User: The target is an excisionase family DNA-binding protein from Halalkalibacter oceani, and the binder is an antibody Fv.

Target sequence: MYVTVAELAEYLELPEAYLQQQIQLGHIKAFHDGKQQLINRDQFMWHKEQLDVKRKQLAAEMEEPLPEDWDAKDED

Starting binder: VH: QVQLVQSGAEVKKPGSSVKVSCKASGYSFEYYIINWVRQAPGQGLEWIGQIDLYIDDINYNAKFQGRVTITVDKSTTTAYMELSSLRSEDTAVYFCAGSDVPTGGYGMHYWGQGTTVTVSS VL: DIQMTQSPSSLSASVGDRVTITCKASQDISDYLAWYQQKPGKAPKFLIYYADNLAWGVPDRFSGSGSGTDFTLTISSLQPEDFATYFCQQARSNPFTFGQGTKLEIK

This is the structural model for those sequences.
């Protein structure tokens, strides 16, 4: 299944700029159909499955209150 | 360009521990998956475990469970692998190997130079 | 654990030859297979991912094929720099196991 970079970014929960950088470096193969870049999404399916399992695990753990400073390093 | 630089060779006695470092340089360490793989003399490759910084997860090969600890220091972009209760059969070259793309099936794009660990009395 | 069995364990060939190396998984791994090249005293080099995609900078004389349990690495016209040991690896399930390797030697 071929998707745009923006669609892949949403699918993987990654920044579009990061994925563009990986394409530029040649770490992700992209095809150009004459209008836009397309990427085969199927190669990311395993990691997407691991991401979903982790998100489900974190959601279950968050049924208990998190410490107030859980995101302190990410938020000033 | 991602580069992985490992700590130097180690000679250890049976029963001791070794901690190998793997310093990453390059883009966006927060999305790296860093694997540890070893190769005994004249042997094939054996996967030890990984740390996936993107989903914040650590996975170990059950063969090493209880003896291996993988950690990371994000401020120095350095991963560590510690193997305890060393035996002579743990003599190997230890590699860190990484991917900066978010697929476990994508493989290991970058490899450290290897760290030789020799376990002898 | 998923066992990865490579064939042959060693192979002698000449420059210009077409070389085929096979890898068999003990259970279905879909397309989650990678290939690596390793020269003595060096770390492995990434060749193929997701069964048939060339890694960046890998010459197009290398190709991968297969799905499920049976996979093949092909070198269409062997070059002097291709004499090395080749490993397959499954990335479907923990532990991510490697094949025993295929040593490709100059005839």
């Amino acid at each position: 299944m071929y998707v745009t970079v923006a669609e892949l970014a949403e699918y993987l929960e990654l920044p579009e700029a990061y994925l563009q950088q990986q394409i530029q470096l040649g770490h992700i193969k992209a095809f150009h159909d004459g209008k836009q870049q397309l990427i085969n999404r199927d190669q990311f399916m395993w990691h997407k499955e691991q991401l979903d399992v982790k998100r489900k695990q974190l959601a279950a753990e968050m049924e208990e209150p998190l410490p107030e400073d859980w995101d302190a390093k990410d938020e000033d | 360009q991602v580069q992985l630089v490992q700590s130097g060779a180690e000679v250890k006695k049976p029963g001791s521990s070794v901690k190998v470092s793997c310093k990453a340089s390059g883009y966006s360490f927060e999305y790296y998956i860093i694997n540890w793989v070893r190769q005994a003399p004249g042997q094939g490759l054996e996967w030890i475990g990984q740390i996936d910084l993107y989903i914040d997860d650590i996975n170990y090969n059950a063969k090493f469970q209880g003896r291996v600890t993988i950690t990371v220091d994000k401020s120095t972009t350095t991963a560590y692998m510690e193997l305890s209760s060393l035996r002579s059969e743990d003599t190997a070259v230890y590699f860190c190997a990484g991917s900066d793309v978010p697929t476990g099936g994508y493989g290991m794009h970058y490899w450290g130079q290897g760290t030789t660990v020799t376990v002898s009395s | 654990d998923i066992q990865m069995t490579q064939s042959p364990s060693s192979l002698s060939a000449s420059v210009g030859d077409r070389v085929t190396i096979t890898c068999k998984a003990s259970q279905d791994i879909s397309d989650y297979l990678a290939w690596y090249q390793q020269k003595p005293g060096k770390a492995p080099k990434f060749l193929i991912y997701y069964a048939d995609n060339l890694a960046w900078g890998v010459p197009d004389r290398f190709s991968g094929s297969g799905s499920g349990t049976d996979f093949t690495l092909t070198i269409s016209s062997l070059q002097p720099e291709d004499f090395a040991t080749y490993f397959c690896q499954q990335a479907r399930s923990n532990p991510f196991t490697f094949g025993q390797g295929t040593k490709l030697e100059i005839k």

What is the site like?

Advisor: It is largely helical, mixing hydrophobic target residues such as L14, Y18, F44 and W46 with polar ones such as Q22, H27, Q50 and K54. Numbering is sequential along each chain. All the complexes here are modeled, and the outcomes are predictions drawn from them, not measurements.

User: Round 1 is heavy-chain G to S at position 105. What happens?

Advisor: Predicted binding stays about the same. Serine rests against target W46, which glycine only grazes, but light-chain Y50 loses its hold on target D42. The starting sequence remains the working design.

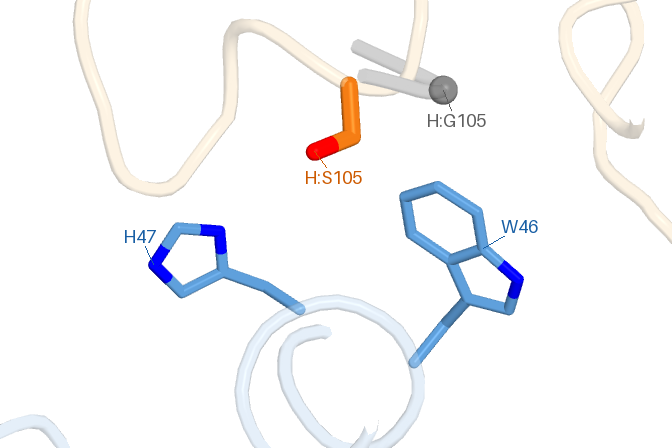
Heavy-chain G to S at position 105 near target W46 and H47, with the old residue gray, the new orange and the target's blue. These views use one predicted model apiece and draw its polar contacts as dashes; only those that persist from model to model count as bonds in the text.

User: What about heavy-chain P to V at position 102 and T to L at 103?

Advisor: Binding is predicted to change little, so neither is kept. In a shifted pose, valine trades proline's contacts with target L14 and H47 for I28, while position 103 moves from target F44 to H27. Hydrogen bonds to target D42, W46 and K54 disappear, so the contacts don't explain the even result.

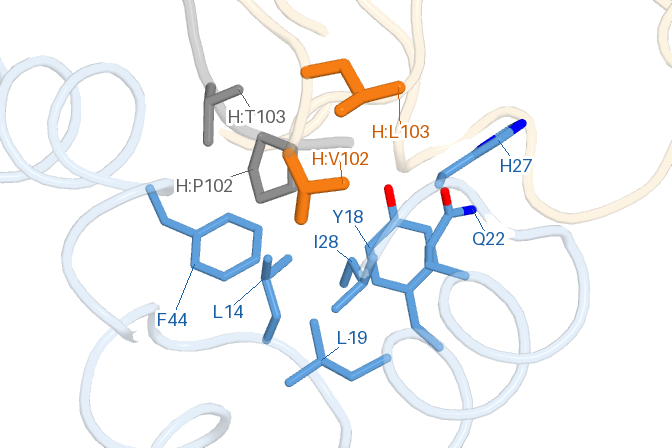
Heavy-chain P to V at position 102 and T to L at 103, near target H27, I28 and F44.

User: And heavy-chain Y to S at position 31 with H to F at 109?

Advisor: The pair is predicted to weaken binding and is dropped. Tyrosine lies against target L14, P15 and Y18, whereas histidine has no stable contact. Losing that aromatic cover may be the cost, but the new complex is too uncertain to tell.

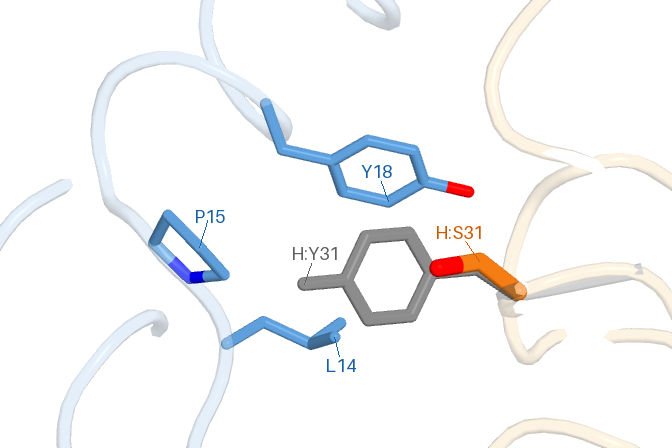
Heavy-chain Y to S at position 31, near target L14, P15 and Y18.

User: Round 4 combines heavy-chain D to Y at position 57, V to F at 101 and Y to V at 106.

Advisor: Predicted binding weakens, and the working design stands. The mutations remove aspartate's salt bridge to target K54, enlarge a valine nestled against target Q22, H27 and I28, and shrink a tyrosine skimming target Q43. Lost charge pairing or crowding could matter, though no reliable pose emerges.

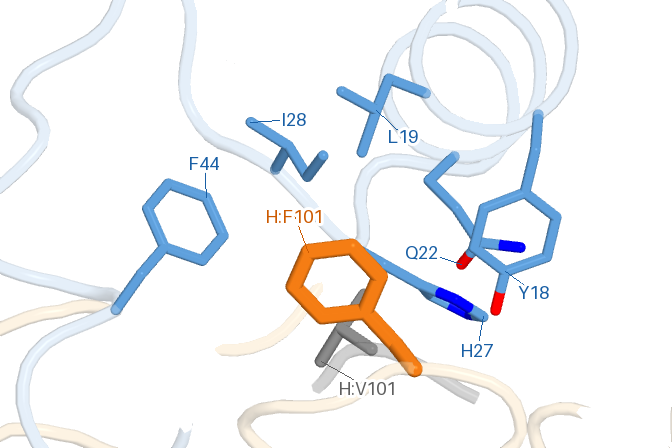
Heavy-chain V to F at position 101, near target Q22, H27 and I28.

User: Suppose heavy-chain V to F at position 101 and Y to N at 54 join light-chain Y to M at 50?

Advisor: This too is predicted to weaken binding and is discarded. In the working design, heavy-chain Y54 hydrogen-bonds to the target backbone at E13, and light-chain Y50 at D42. The mutant cannot be placed confidently, leaving the cause open.

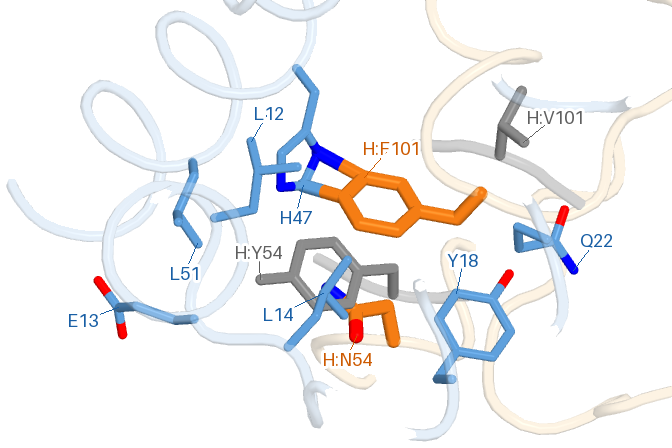
Heavy-chain V to F at position 101 and Y to N at 54, near target E13, L14 and Y18.

User: How does heavy-chain D to E at position 100 fare?

Advisor: It is predicted to strengthen binding and enters the working design. Aspartate hydrogen-bonds to target H27 and, through its backbone, to target Y18. Glutamate bonds to target Q22 and H27, probably because it carries the same charge farther out. Heavy-chain I33 and Y106 also engage target W46, although the salt bridge to target K54 is lost.

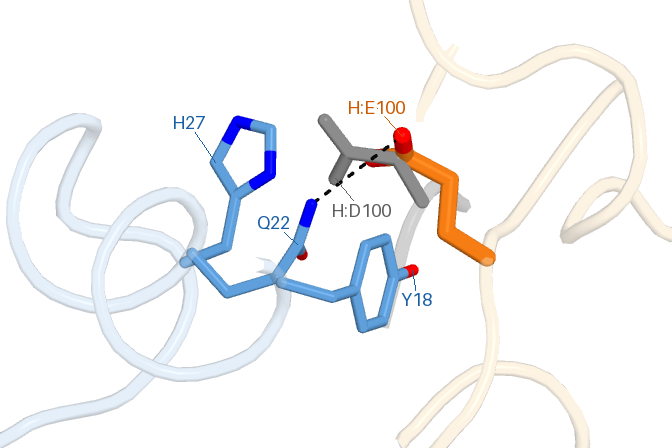
Heavy-chain D to E at position 100, near target Y18, Q22 and H27.

User: What of heavy-chain E to D at position 100 with G to S at 104?

Advisor: Weaker binding is predicted, so glutamate and glycine stay. Aspartate bonds to target H27 but merely touches Q22. Serine settles against target W46, while heavy-chain I33 and Y106 let go of it. Undoing the previous gain might alone explain the decline.

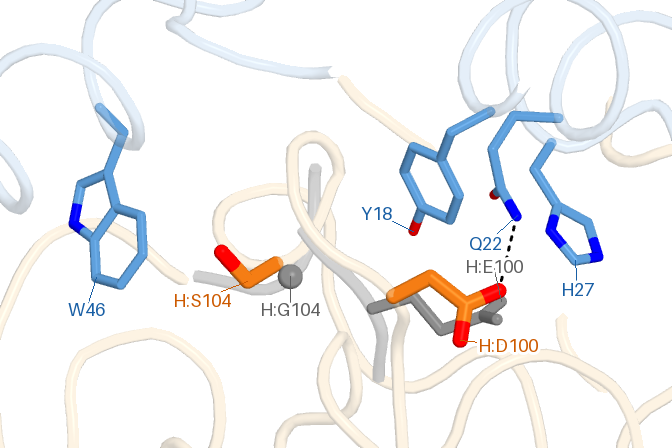
Heavy-chain E to D at position 100 and G to S at 104, near target Q22, H27 and W46.

User: Round 8 pairs heavy-chain H to L at position 109 with light-chain N to R at 94.

Advisor: Together they are predicted to strengthen binding, and both carry forward. Unlike asparagine, arginine steadily reaches the target, lying against W46 and hydrogen-bonding to Q50. Its long side chain and flat, charged tip suit an aromatic ring beside an amide. Heavy-chain position 109 has no lasting contact either way, but could contribute indirectly.

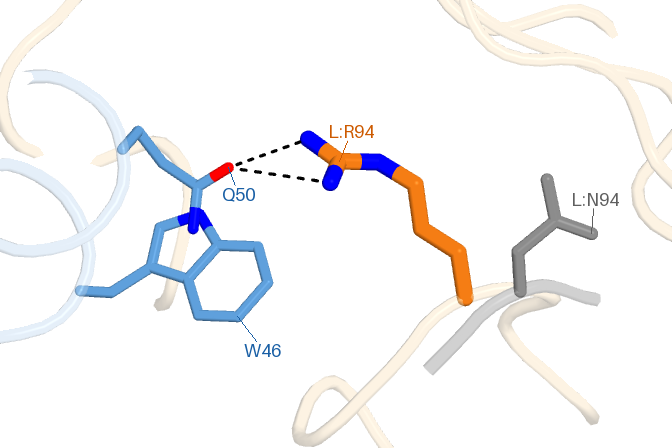
Light-chain N to R at position 94, near target W46 and Q50.

User: And heavy-chain P to V at position 102 with G to S at 104?

Advisor: They are predicted to weaken binding and are set aside. Proline now sits among target L12, L14, L19, I28, F44 and H47. Valine retains only I28 and F44 of these, adding Y18 and Q22. Serine presses closer to target W46, and heavy-chain E100 loses its bond to target H27. Either mutation could be responsible.

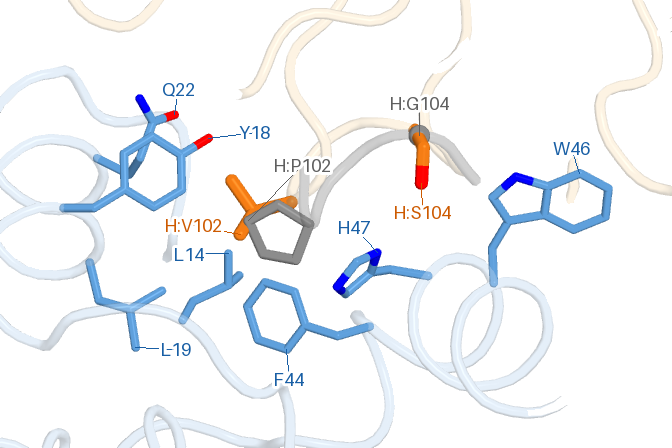
Heavy-chain P to V at position 102 and G to S at 104, near target Y18, F44 and W46.

User: What if heavy-chain P to V at position 102 and Y to F at 106 accompany light-chain A to F at 91?

Advisor: Predicted binding holds roughly level, and the working design is unchanged. Valine again reaches target Y18 and Q22, this time retaining L14. Heavy-chain position 106 switches from target Q43 to F44, while light-chain position 91 only brushes target W46 despite its added bulk.

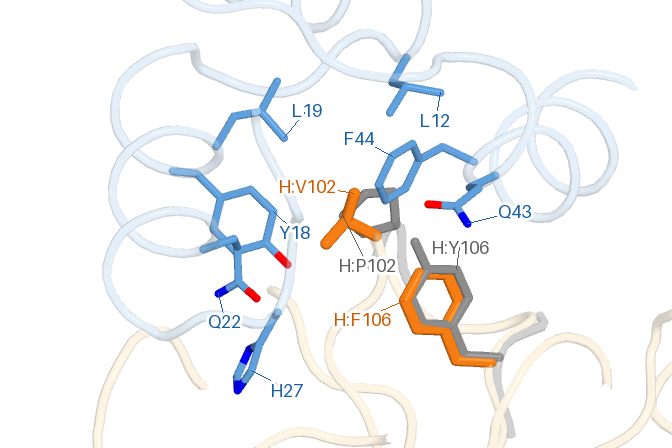
Heavy-chain P to V at position 102 and Y to F at 106, near target Y18, Q43 and F44.

User: Round 11 has heavy-chain V to L at position 101 and P to Y at 102, plus light-chain R to E at 94.

Advisor: The combination is predicted to weaken binding and is not kept. Glutamate gives up arginine's contacts with target W46 and Q50. The pose shifts, with leucine and tyrosine both against target Y18, and tyrosine lacks proline's contacts with target L12, L14, L19, I28 and F44. Its ring may be too large for that patch.

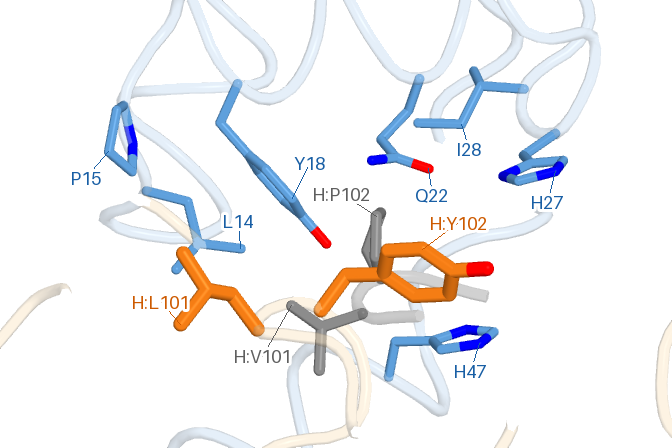
Heavy-chain V to L at position 101 and P to Y at 102, near target L14, Y18 and H47.

User: How about heavy-chain G to S at position 104, Y to T at 106 and Y to R at 110?

Advisor: Binding is predicted to weaken sharply, so all are rejected. Threonine loses tyrosine's packing against target Q43, and arginine loses the hydrogen bond to target H27. Serine, like glycine, hardly meets target W46. Removing the aromatic rings may hurt, as may restricting a flexible glycine.

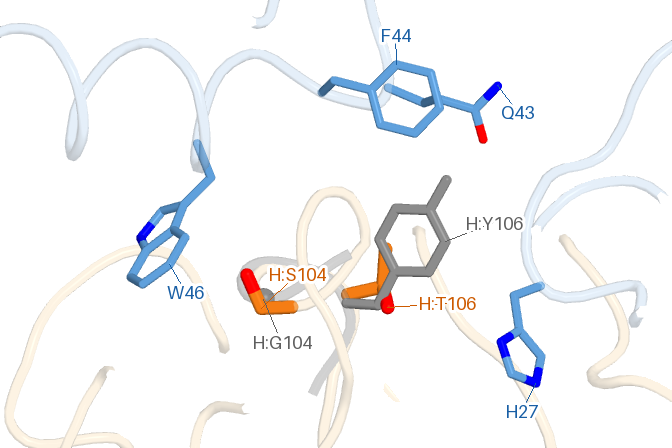
Heavy-chain Y to T at position 106 and G to S at 104, near target Q43 and W46.

User: What comes of heavy-chain D to N at position 52 and P to V at 102, with light-chain L to D at 54?

Advisor: These are predicted to strengthen binding, and all join the working design. Valine exchanges part of proline's hydrophobic patch for target Y18 and Q22, keeping I28 and F44. Heavy-chain Y27 gains target L25, and heavy-chain I33 regains target W46. Neither the new asparagine nor the aspartate contacts the target steadily, yet valine's earlier combinations bring no gain, so credit belongs to the set.

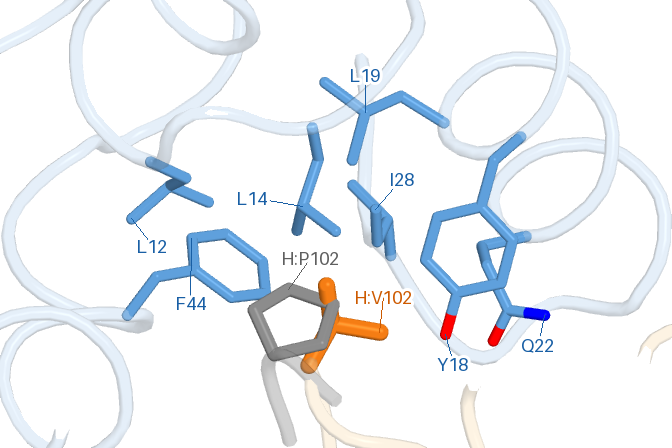
Heavy-chain P to V at position 102, near target Y18, Q22, I28 and F44.

User: And heavy-chain G to S at position 104 with light-chain A to F at 91?

Advisor: That is predicted to weaken binding greatly, and neither stays. Alanine's backbone hydrogen bond to target W46 vanishes, and both new residues only skim that tryptophan. Heavy-chain I33 and light-chain Y32 also leave it, and light-chain R92 loses its salt bridge to target E49. Added bulk plausibly disturbs the fit here.

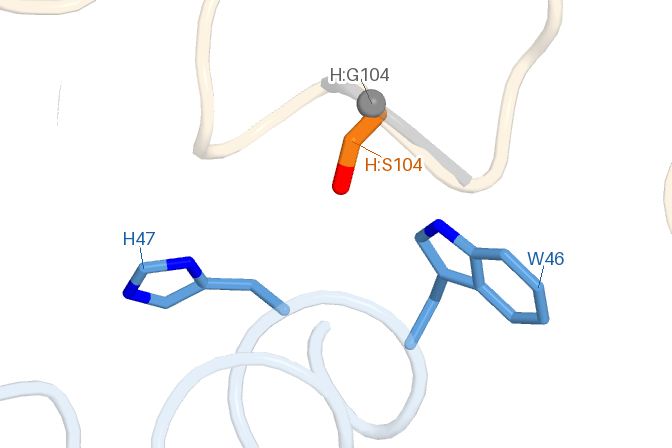
Heavy-chain G to S at position 104, near target W46 and H47.

User: Round 15 is heavy-chain D to E at position 57 and Y to F at 106, with light-chain A to F at 91.

Advisor: Predicted binding weakens, so the working design stands. Glutamate fails to keep aspartate's salt bridge to target K54, despite the same charge. Heavy-chain F106, lacking a hydroxyl, packs against target Q43 and F44 instead of bonding to the backbone of target H27. Light-chain position 91 retains its backbone bond to target W46.

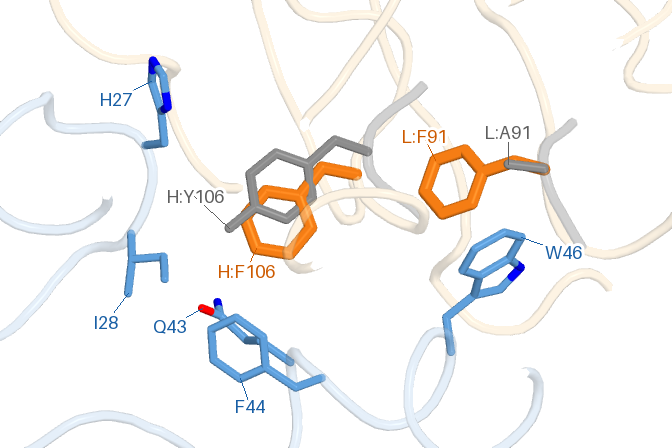
Heavy-chain Y to F at position 106 and light-chain A to F at 91, near target H27, F44 and W46.

User: Which design is best overall?

Advisor: The one from round 13, predicted to bind far more strongly than the start, with moderate confidence in its interface. It carries heavy-chain N52, E100, V102 and L109, and light-chain D54 and R94.

Its sequence: VH: QVQLVQSGAEVKKPGSSVKVSCKASGYSFEYYIINWVRQAPGQGLEWIGQINLYIDDINYNAKFQGRVTITVDKSTTTAYMELSSLRSEDTAVYFCAGSEVVTGGYGMLYWGQGTTVTVSS VL: DIQMTQSPSSLSASVGDRVTITCKASQDISDYLAWYQQKPGKAPKFLIYYADNDAWGVPDRFSGSGSGTDFTLTISSLQPEDFATYFCQQARSRPFTFGQGTKLEIK

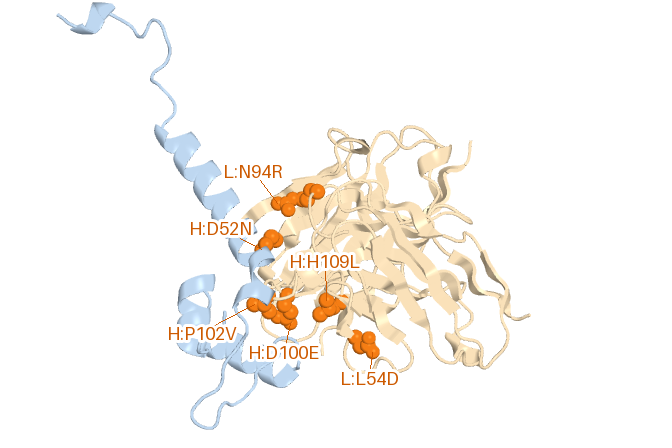
The final complex, with the target pale blue, the binder pale orange and side chains differing from the start as orange spheres.

User: What does this target want from a binder?

Advisor: The predictions favor compact hydrophobic residues at heavy-chain positions 101 and 102, against target L14, Y18, I28 and F44, with heavy-chain Y27, Y31 and Y54 packing alongside. For polar contacts, they favor heavy-chain E100 reaching target Y18 and Q22, heavy-chain D57 pairing with target K54, and heavy-chain Y106 and Y110 bonding to target H27. Around target W46, the preferred design has heavy-chain I33, light-chain Y32 and small light-chain A91, while light-chain R92 and R94 reach target E49 and Q50.

The predictions discourage enlarging heavy-chain V101, placing tyrosine at heavy-chain position 102 or reversing the charge of light-chain R94. Every round replacing heavy-chain G104 with serine also fares worse. These cautions come from combined mutations, and only heavy-chain E100 shows a predicted gain on its own.